# Fitting a nanobody to a Legionella BRCT domain

How can a protein grip a surface where acidic, basic and nonpolar side chains lie side by side, many of them on loops? Polar groups give up water when they are covered, so a binder must offer them something in return. That is the problem posed by this site on a BRCT domain-containing protein from Legionella.

Target sequence: MVRFHLPAQKPYHTLDALEFSEKTFHLLGNFRSCKTKKEFGERIENLGGKIRGEGQTKNLNFKNTDYFVVGDNHYKEGQNGNKISRVDSYNSRHAPQEQIPKISESHCNELMEKYLQLKPK

Starting nanobody: QVQLQESGGGLVQPGGSLRLSCAASGLKFSFNLVSWYRQAPGKERELVATTLFGSSEVQYADSVKGRFTISRDNAKNTVSLQMNSLKPEDTAVYYCNLARRLRGKVEEYWGQGTQVTVSS

Co-folded model of the target and the binder:
Amino acid sequence: MVRFHLPAQKPYHTLDALEFSEKTFHLLGNFRSCKTKKEFGERIENLGGKIRGEGQTKNLNFKNTDYFVVGDNHYKEGQNGNKISRVDSYNSRHAPQEQIPKISESHCNELMEKYLQLKPK
Amino acid sequence: QVQLQESGGGLVQPGGSLRLSCAASGLKFSFNLVSWYRQAPGKERELVATTLFGSSEVQYADSVKGRFTISRDNAKNTVSLQMNSLKPEDTAVYYCNLARRLRGKVEEYWGQGTQVTVSS
């Protein structure tokens, strides 16, 4: 393996607000607030979002993803750790407009609560 | 329809100051990444300053650090660029840019631009 430079894992992005409708979310890792990743994804889908990170959409696709959401069940080095490192590497090589925010499960839940309060009844 | 409108450009002497403003309709700055770009004659357009989601993360081109300050007013849906200690090299058309992520892609919206001229 030839690896001269692997950037350190970057902190999660903190957003003021997030519009979920018509955005694609790639879910990584294990989630704490739901029994399954699928259940967490359904909450986002109910807000109009689209989900990646299972089955045929398990592989990273930087051209089809608007946000990465990382489950709060911490990653250890391995397959999931490698995907997080690839996300961070992608962002470090791209201008801010092309970067794909990486947010924690906890922060995503906060953003969903804010979004629900902004929607008309 | 998204529209961005810049204002505040003009002629100023070296060492002077200008404040540019950008107002948006059709989209909210609070949900999106907002930037200022500039383009001098015969040169490529360059990023000057950018906000990310949340006002605490900002980035500047090296040539303007310490002289320019970007700020966002989410309630008024405006973004501003305070330009101090202006130099002739800052002469350019300045553009407001909004970048929105949608269906896995980035959509960019541009204003018409406002001229800044720094000259004796």
């Amino acid at each position: 393996m030839v690896r001269f430079h692997l950037p350190a894992q970057k902190p999660y992005h903190t957003l003021d607000a997030l519009e979920f409708s018509e955005k694609t979310f790639h879910l990584l890792g294990n989630f704490r607030s739901c029994k399954t990743k699928k259940e967490f994804g359904e909450r986002i889908e109910n807000l109009g979002g689209k989900i990646r990170g299972e089955g045929q959409t398990k592989n990273l696709n930087f051209k089809n993803t608007d946000y990465f959401v990382v489950g709060d069940n911490h990653y250890k080095e391995g397959q999931n750790g490698n995907k997080i490192s690839r996300v961070d590497s992608y962002n470090s090589r791209h201008a801010p407009q092309e970067q794909i925010p990486k947010i924690s499960e906890s922060h995503c839940n906060e953003l969903m609560e804010k979004y629900l309060q902004l929607k008309p009844k | 329809q998204v529209q961005l409108q810049e204002s505040g450009g003009g002629l100023v002497q070296p060492g002077g100051s200008l404040r540019l403003s950008c107002a948006a309709s059709g989209l909210k700055f609070s949900f999106n990444l907002v930037s200022w770009y500039r383009q001098a004659p015969g040169k490529e357009r360059e990023l000057v300053a950018t906000t990310l989601f949340g006002s605490s993360e900002v980035q500047y081109a090296d040539s303007v650090k310490g002289r320019f300050t970007i700020s966002r007013d989410n309630a008024k849906n405006t973004v501003s660029l305070q330009m101090n200690s202006l130099k002739p090299e800052d002469t350019a058309v300045y553009y407001c840019n909004l970048a929105r992520r949608l269906r896995g892609k980035v959509e960019e919206y541009w204003g018409q631009g406002t001229q800044v001229t720094v000259s004796s």

All structures and binding effects described here are computed, not measured. Numbering runs sequentially along each chain rather than following an antibody scheme, and residues belong to the nanobody unless marked as the target's. CDR1, CDR2 and CDR3 are its binding loops.

## CDR3 and the target's Glu22

Leu102 in CDR3 rests against the target's Glu22. Does mutating Leu102 to Arg make the starting design bind more tightly or more loosely?

Result: More tightly, the prediction says, and the mutation is kept. Arginine preserves the packing and adds a salt bridge to that glutamate, the likely source of the gain. Phe31 also picks up the target's Leu118.

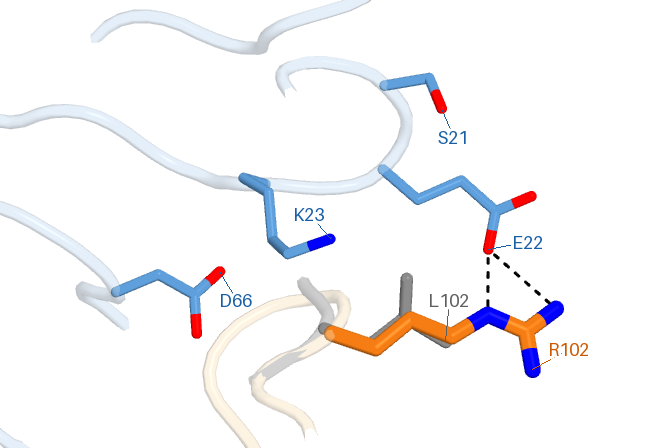
Leu102 to Arg, with the old side chain gray, the new one orange and target residues, including Glu22, Lys23 and Asp66, blue. These views use one predicted model apiece and draw its polar contacts as dashes; the text follows the consensus of the predictions, so the two can differ.

## Along CDR2

Ser56 in CDR2 only grazes the target's Thr14 and Asp16. True or false: Ser56 to Val changes binding very little?

Result: False; predicted binding deteriorates sharply, and serine stays. The mutant cannot be placed reliably on the target. Such faint contacts do not explain the loss, though a branched, nonpolar side chain may disturb the loop.

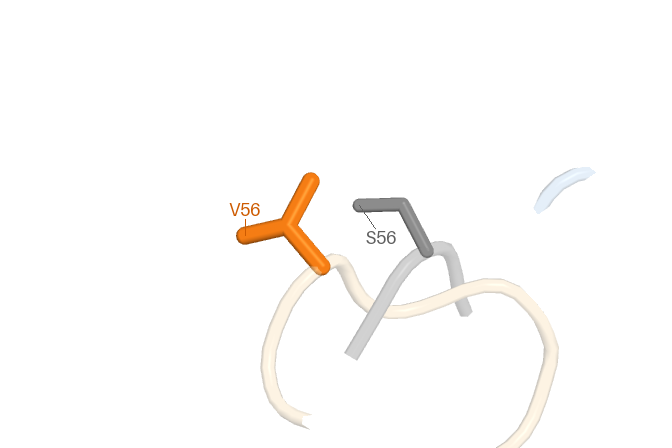
Ser56 to Val, with no target residue near enough to draw.

Phe53, in the same loop, leans on the target's Pro101. Does Phe53 to Pro give a better, worse or equivalent binder?

Result: A worse binder by computation, so it is set aside. Proline loses that contact and merely brushes the target's Leu15. Its rigid ring and lack of a backbone NH may suit this loop poorly.

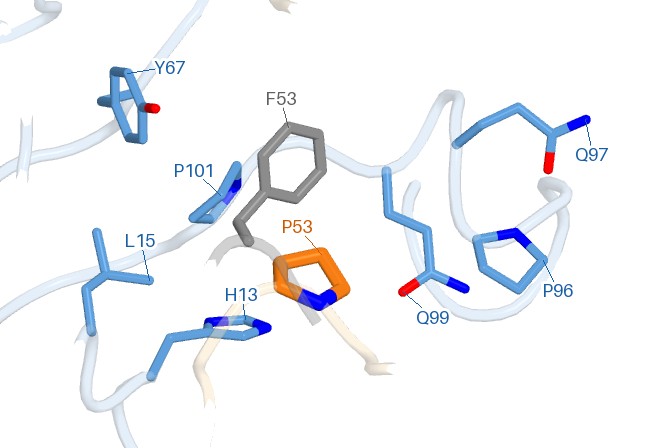
Phe53 to Pro, near the target's Leu15, Tyr67 and Pro101.

## The arginines of CDR3

Arg102 packs against the target's Glu22 and pairs with its charge. What does Arg102 to Tyr do to affinity?

Result: It lowers the expected affinity, and arginine stays. Tyrosine still touches the glutamate but offers a hydrogen bond in place of the salt bridge, suggesting that charge matters here. Phe31 and Leu47 also lose the target's Leu118 and Pro96, respectively.

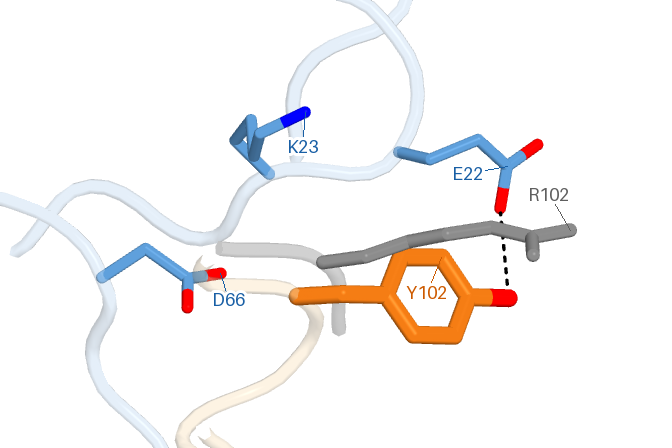
Arg102 to Tyr, beside the target's Glu22, Lys23 and Asp66.

Arg103 also lies against the target's Glu22 in a salt bridge, while its backbone hydrogen-bonds to that residue's backbone and to the target's Asp66. Is Arg103 to Trp a neutral change?

Result: No, it is predicted to be beneficial, and it is carried forward. Tryptophan keeps both backbone bonds and spreads across the target's Glu22, Lys23 and Lys50. Arg100 takes over the salt bridge, and Phe53 reaches the target's Gln99. The broad ring probably helps by covering the carbon stems of those charged side chains.

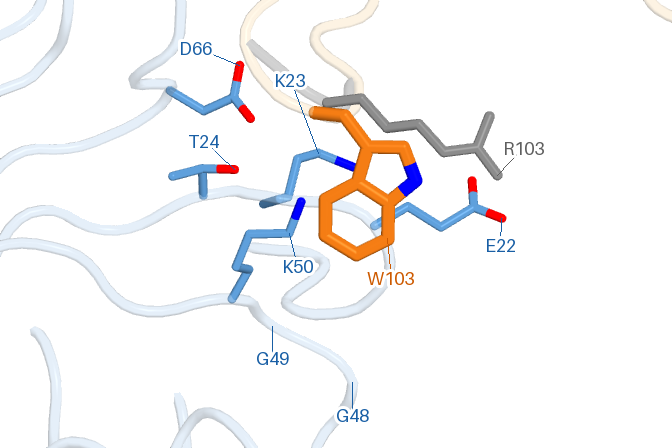
Arg103 to Trp, among the target's Glu22, Lys23, Lys50 and Asp66.

Arg101 packs against the target's Asp66 and forms a salt bridge with it. It also hydrogen-bonds to the target's backbone at Thr65 and Gln99 and, through its own backbone, to the target's Lys23. What is the binding outcome of Arg101 to Gly?

Result: A large predicted reduction, so arginine remains. No dependable bound structure emerges. Glycine probably removes a side chain that ties several parts of the target together, and may also loosen CDR3.

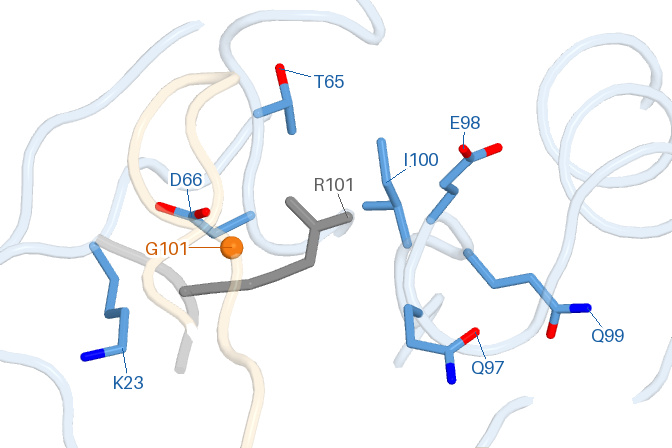
Arg101 to Gly, overlaid on the earlier pose near the target's Lys23, Thr65, Asp66 and Gln99.

## CDR1 and its neighbors

Leu33 in CDR1 sits against the target's Pro96 and Gln97. Does Leu33 to Gln tighten or loosen binding relative to the best design so far?

Result: Neither; modelled binding is about the same, and leucine stays. Glutamine touches only the target's Gln97. Among other shifts, Gln59 replaces Thr50 against the target's Pro96, so gains and losses may cancel.

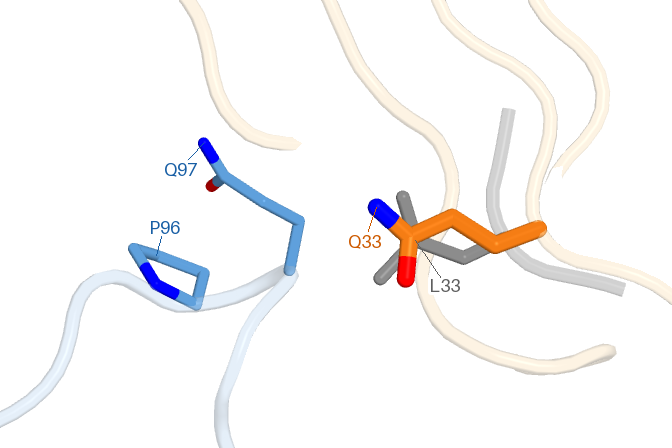
Leu33 to Gln, beside the target's Pro96 and Gln97.

Nearby, Ser35 just reaches the target's Gln97. True or false: Ser35 to Lys makes little difference?

Result: False; computed binding falls steeply, and the mutant is dropped. Lysine hardly touches the target either. Despite new contacts in CDR2, framework Tyr37 loses its hydrogen bond to the target's Gln97, and Leu33 and Thr50 leave the target's Pro96. The long, charged side chain may unsettle this patch.

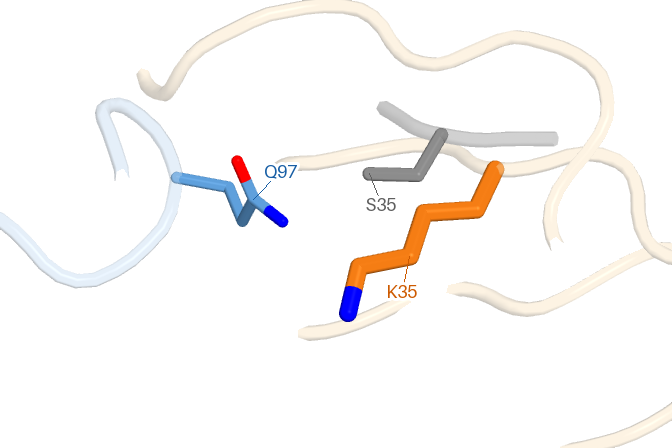
Ser35 to Lys, with the target's Gln97.

Ser30, earlier in CDR1, skims the target's Ala17. Is the Ser30 to Leu mutant better, worse or equivalent?

Result: A better binder in the prediction, and now the best design so far. Leucine settles against that alanine, a nonpolar match that plausibly explains the gain. Other contacts shift too: Ser55 bonds to the target's Thr14 backbone, and Phe53 trades the target's His13, Gln99 and Pro101 for Gln97.

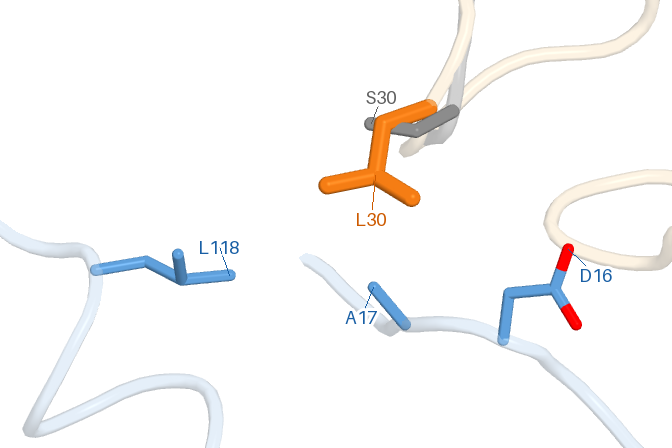
Ser30 to Leu, near the target's Asp16, Ala17 and Leu118.

Leu30 now covers the target's Ala17, Phe31 lies across the target's Ala17, Leu18, Glu19 and Leu118, and Arg101 in CDR3 holds the target's Lys23, Thr65 and Asp66. What do Leu30 to Asp, Phe31 to Val and Arg101 to Leu together do to affinity?

Result: They greatly lower predicted affinity, and none is kept. The mutant finds no convincing position on the target. Reduced nonpolar packing and the loss of arginine's polar bonds could both contribute, but their effects cannot be separated.

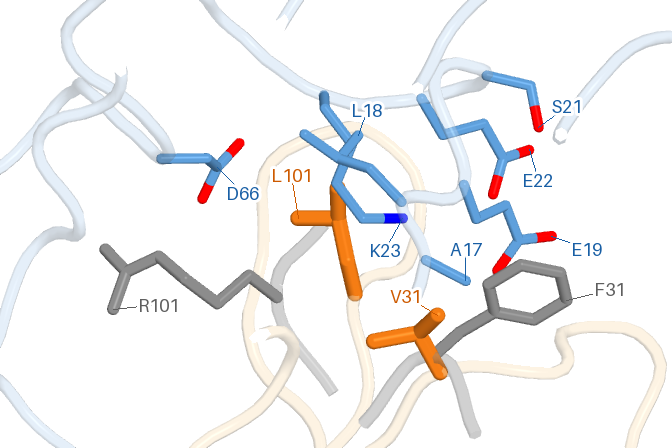
Arg101 to Leu and Phe31 to Val, overlaid on the earlier pose near the target's Ala17, Leu18, Glu19, Lys23 and Asp66.

## Around the target's Asp16 loop

Ser56 in CDR2 lightly touches the target's Asp16. Is Ser56 to Asn neutral for binding?

Result: Yes, neutral as modelled, so serine stays. Asparagine only grazes the target's Thr14 and Asp16, while Phe53 regains the target's Pro101. Set beside valine, this suggests that the position prefers a small polar residue.

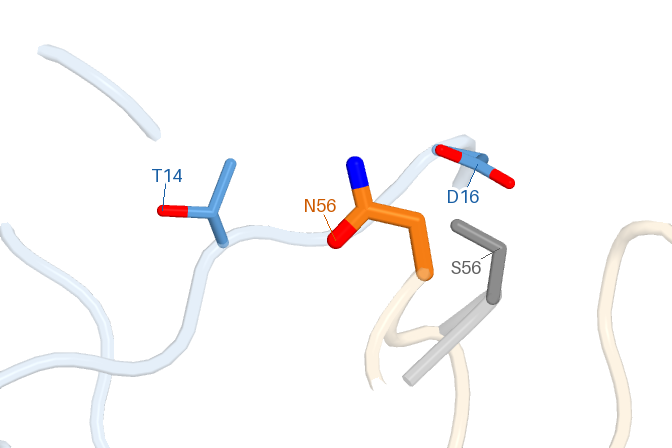
Ser56 to Asn, with the target's Thr14 and Asp16.

Its neighbor Ser55 hydrogen-bonds to the backbone of the target's Thr14. What comes of Ser55 to His?

Result: No meaningful shift in predicted binding, and the mutant is set aside. Histidine packs against the target's Asp16 and bonds to it through both side chain and backbone. However, the serine's bond is gone and Gly54 loses its backbone bond to that aspartate, apparently an even trade.

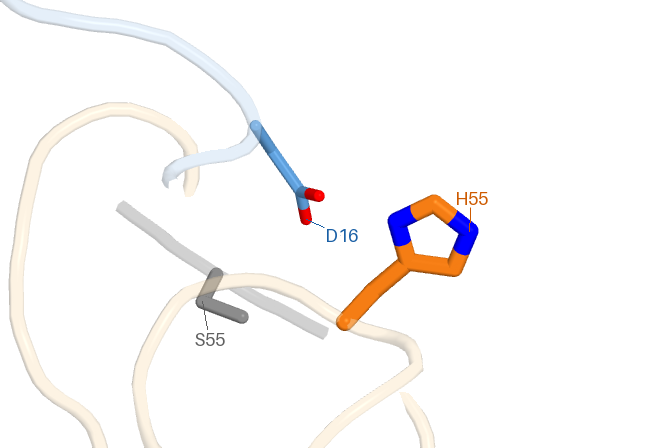
Ser55 to His beside the target's Asp16, with the old binder overlaid on the new pose.

Gly54 shares a backbone-to-backbone hydrogen bond with the target's Asp16. Does Gly54 to Asn make binding tighter or looser?

Result: Neither; it is expected to bind about as well, and the design is unchanged. Asparagine keeps that bond and adds one to the target's Ala17 backbone. Phe53 changes partners and Ser55 releases the target's Thr14, perhaps offsetting the addition.

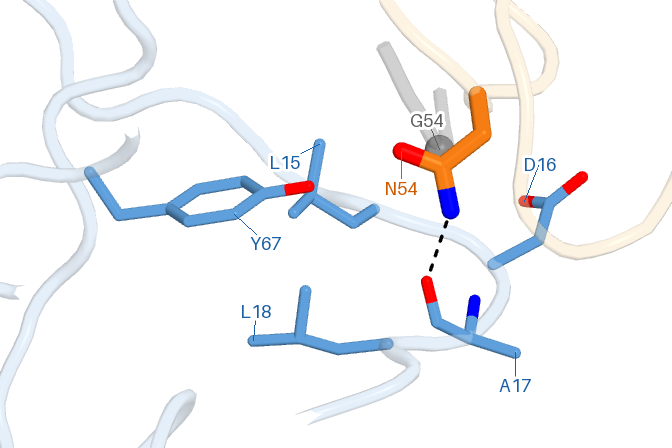
Gly54 to Asn, near the target's Leu15, Asp16 and Ala17.

Across the three loops, Leu30 touches the target's Ala17, Leu52 meets the target's Pro96, and Arg101 engages the target's Lys23, Thr65 and Asp66. Do Leu30 to Ile, Leu52 to Gly and Arg101 to Leu give a better, worse or equivalent binder?

Result: A far worse predicted binder, which is discarded. Its placement on the target is uncertain. Losing Arg101 is a plausible cause, given the glycine mutant at that position, but the other mutations may share the blame.

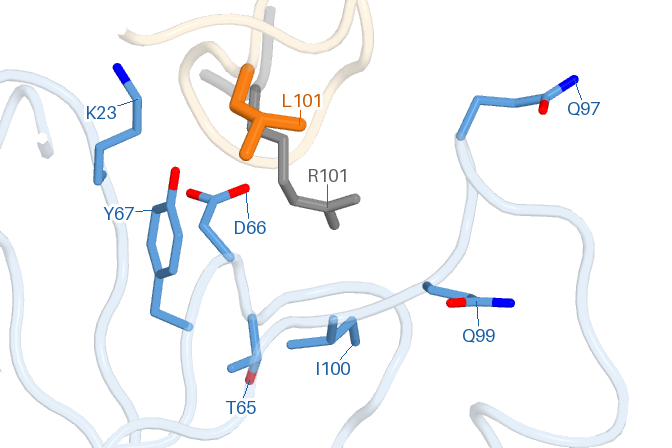
Arg101 to Leu, overlaid on the earlier pose near the target's Lys23, Thr65, Asp66 and Tyr67.

In CDR2, Phe53 rests on the target's Gln97, while Gly54 and Ser55 bond to the target's backbone at Asp16 and Thr14, respectively. What do Phe53 to Glu, Gly54 to Asn and Ser55 to His together do to affinity?

Result: They raise the computed affinity, and all three are kept. Glu53 packs against the target's Leu15 and Tyr67, hydrogen-bonds to that tyrosine and takes over the backbone bond to the target's Asp16. Asn54 and His55 pack against and hydrogen-bond to the target's Thr14 and Asp16, respectively. Arg101 gains the target's Tyr67 and Pro101 but loses its salt bridge and its bond to the target's Thr65.

The loop seems to find a new polar fit. Asn54 and His55 are each neutral alone and Glu53 is untested alone, so the credit belongs to the combination.

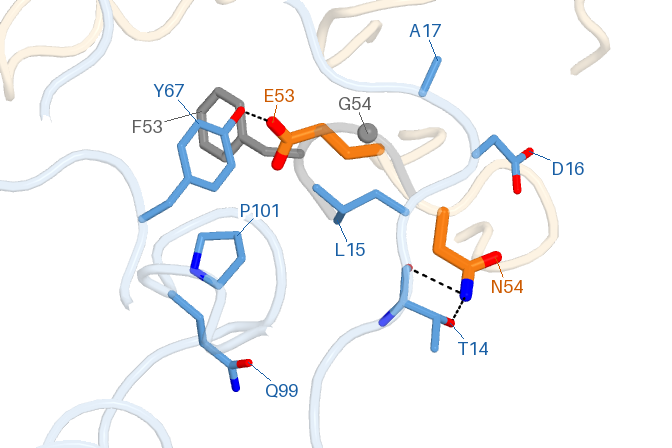
Phe53 to Glu and Gly54 to Asn, among the target's Thr14, Leu15, Asp16 and Tyr67.

## The whole interface

The best design overall carries Leu30, Glu53, Asn54, His55, Arg102 and Trp103. It is predicted to bind far better than the starting nanobody, with a confidently modelled interface.

Final nanobody: QVQLQESGGGLVQPGGSLRLSCAASGLKFLFNLVSWYRQAPGKERELVATTLENHSEVQYADSVKGRFTISRDNAKNTVSLQMNSLKPEDTAVYYCNLARRRWGKVEEYWGQGTQVTVSS

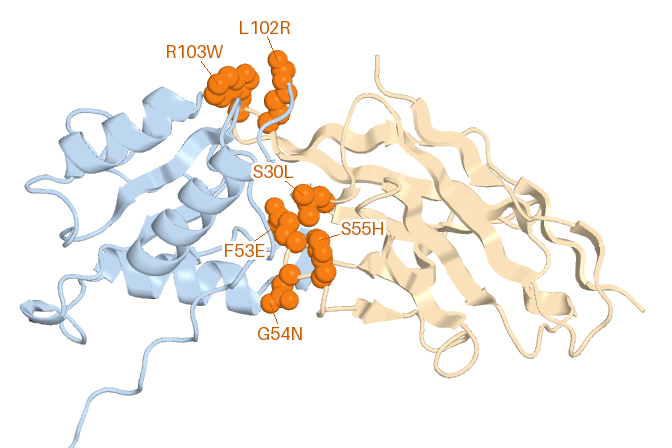
The final complex, with the target pale blue, the binder pale orange and side chains that differ from the start as orange spheres.

The predictions favor a CDR3 that meets the target's Glu22 with positive charge at positions 100 and 102, keeps arginine at 101 beside the target's Asp66, and lays a broad aromatic ring at 103 over the target's Lys23 and Lys50. In CDR1, they favor nonpolar packing around the target's Ala17, supplied by Leu30 alongside Phe31. In CDR2, they favor Glu53, Asn54 and His55 as a set, hydrogen-bonding to the target's Thr14, Asp16 and Tyr67.

They disfavor removing Arg101, or placing tyrosine at 102, proline at 53, lysine at 35 or valine at 56. Those last two positions scarcely touch the target, so light contact does not mean that a residue is free to change.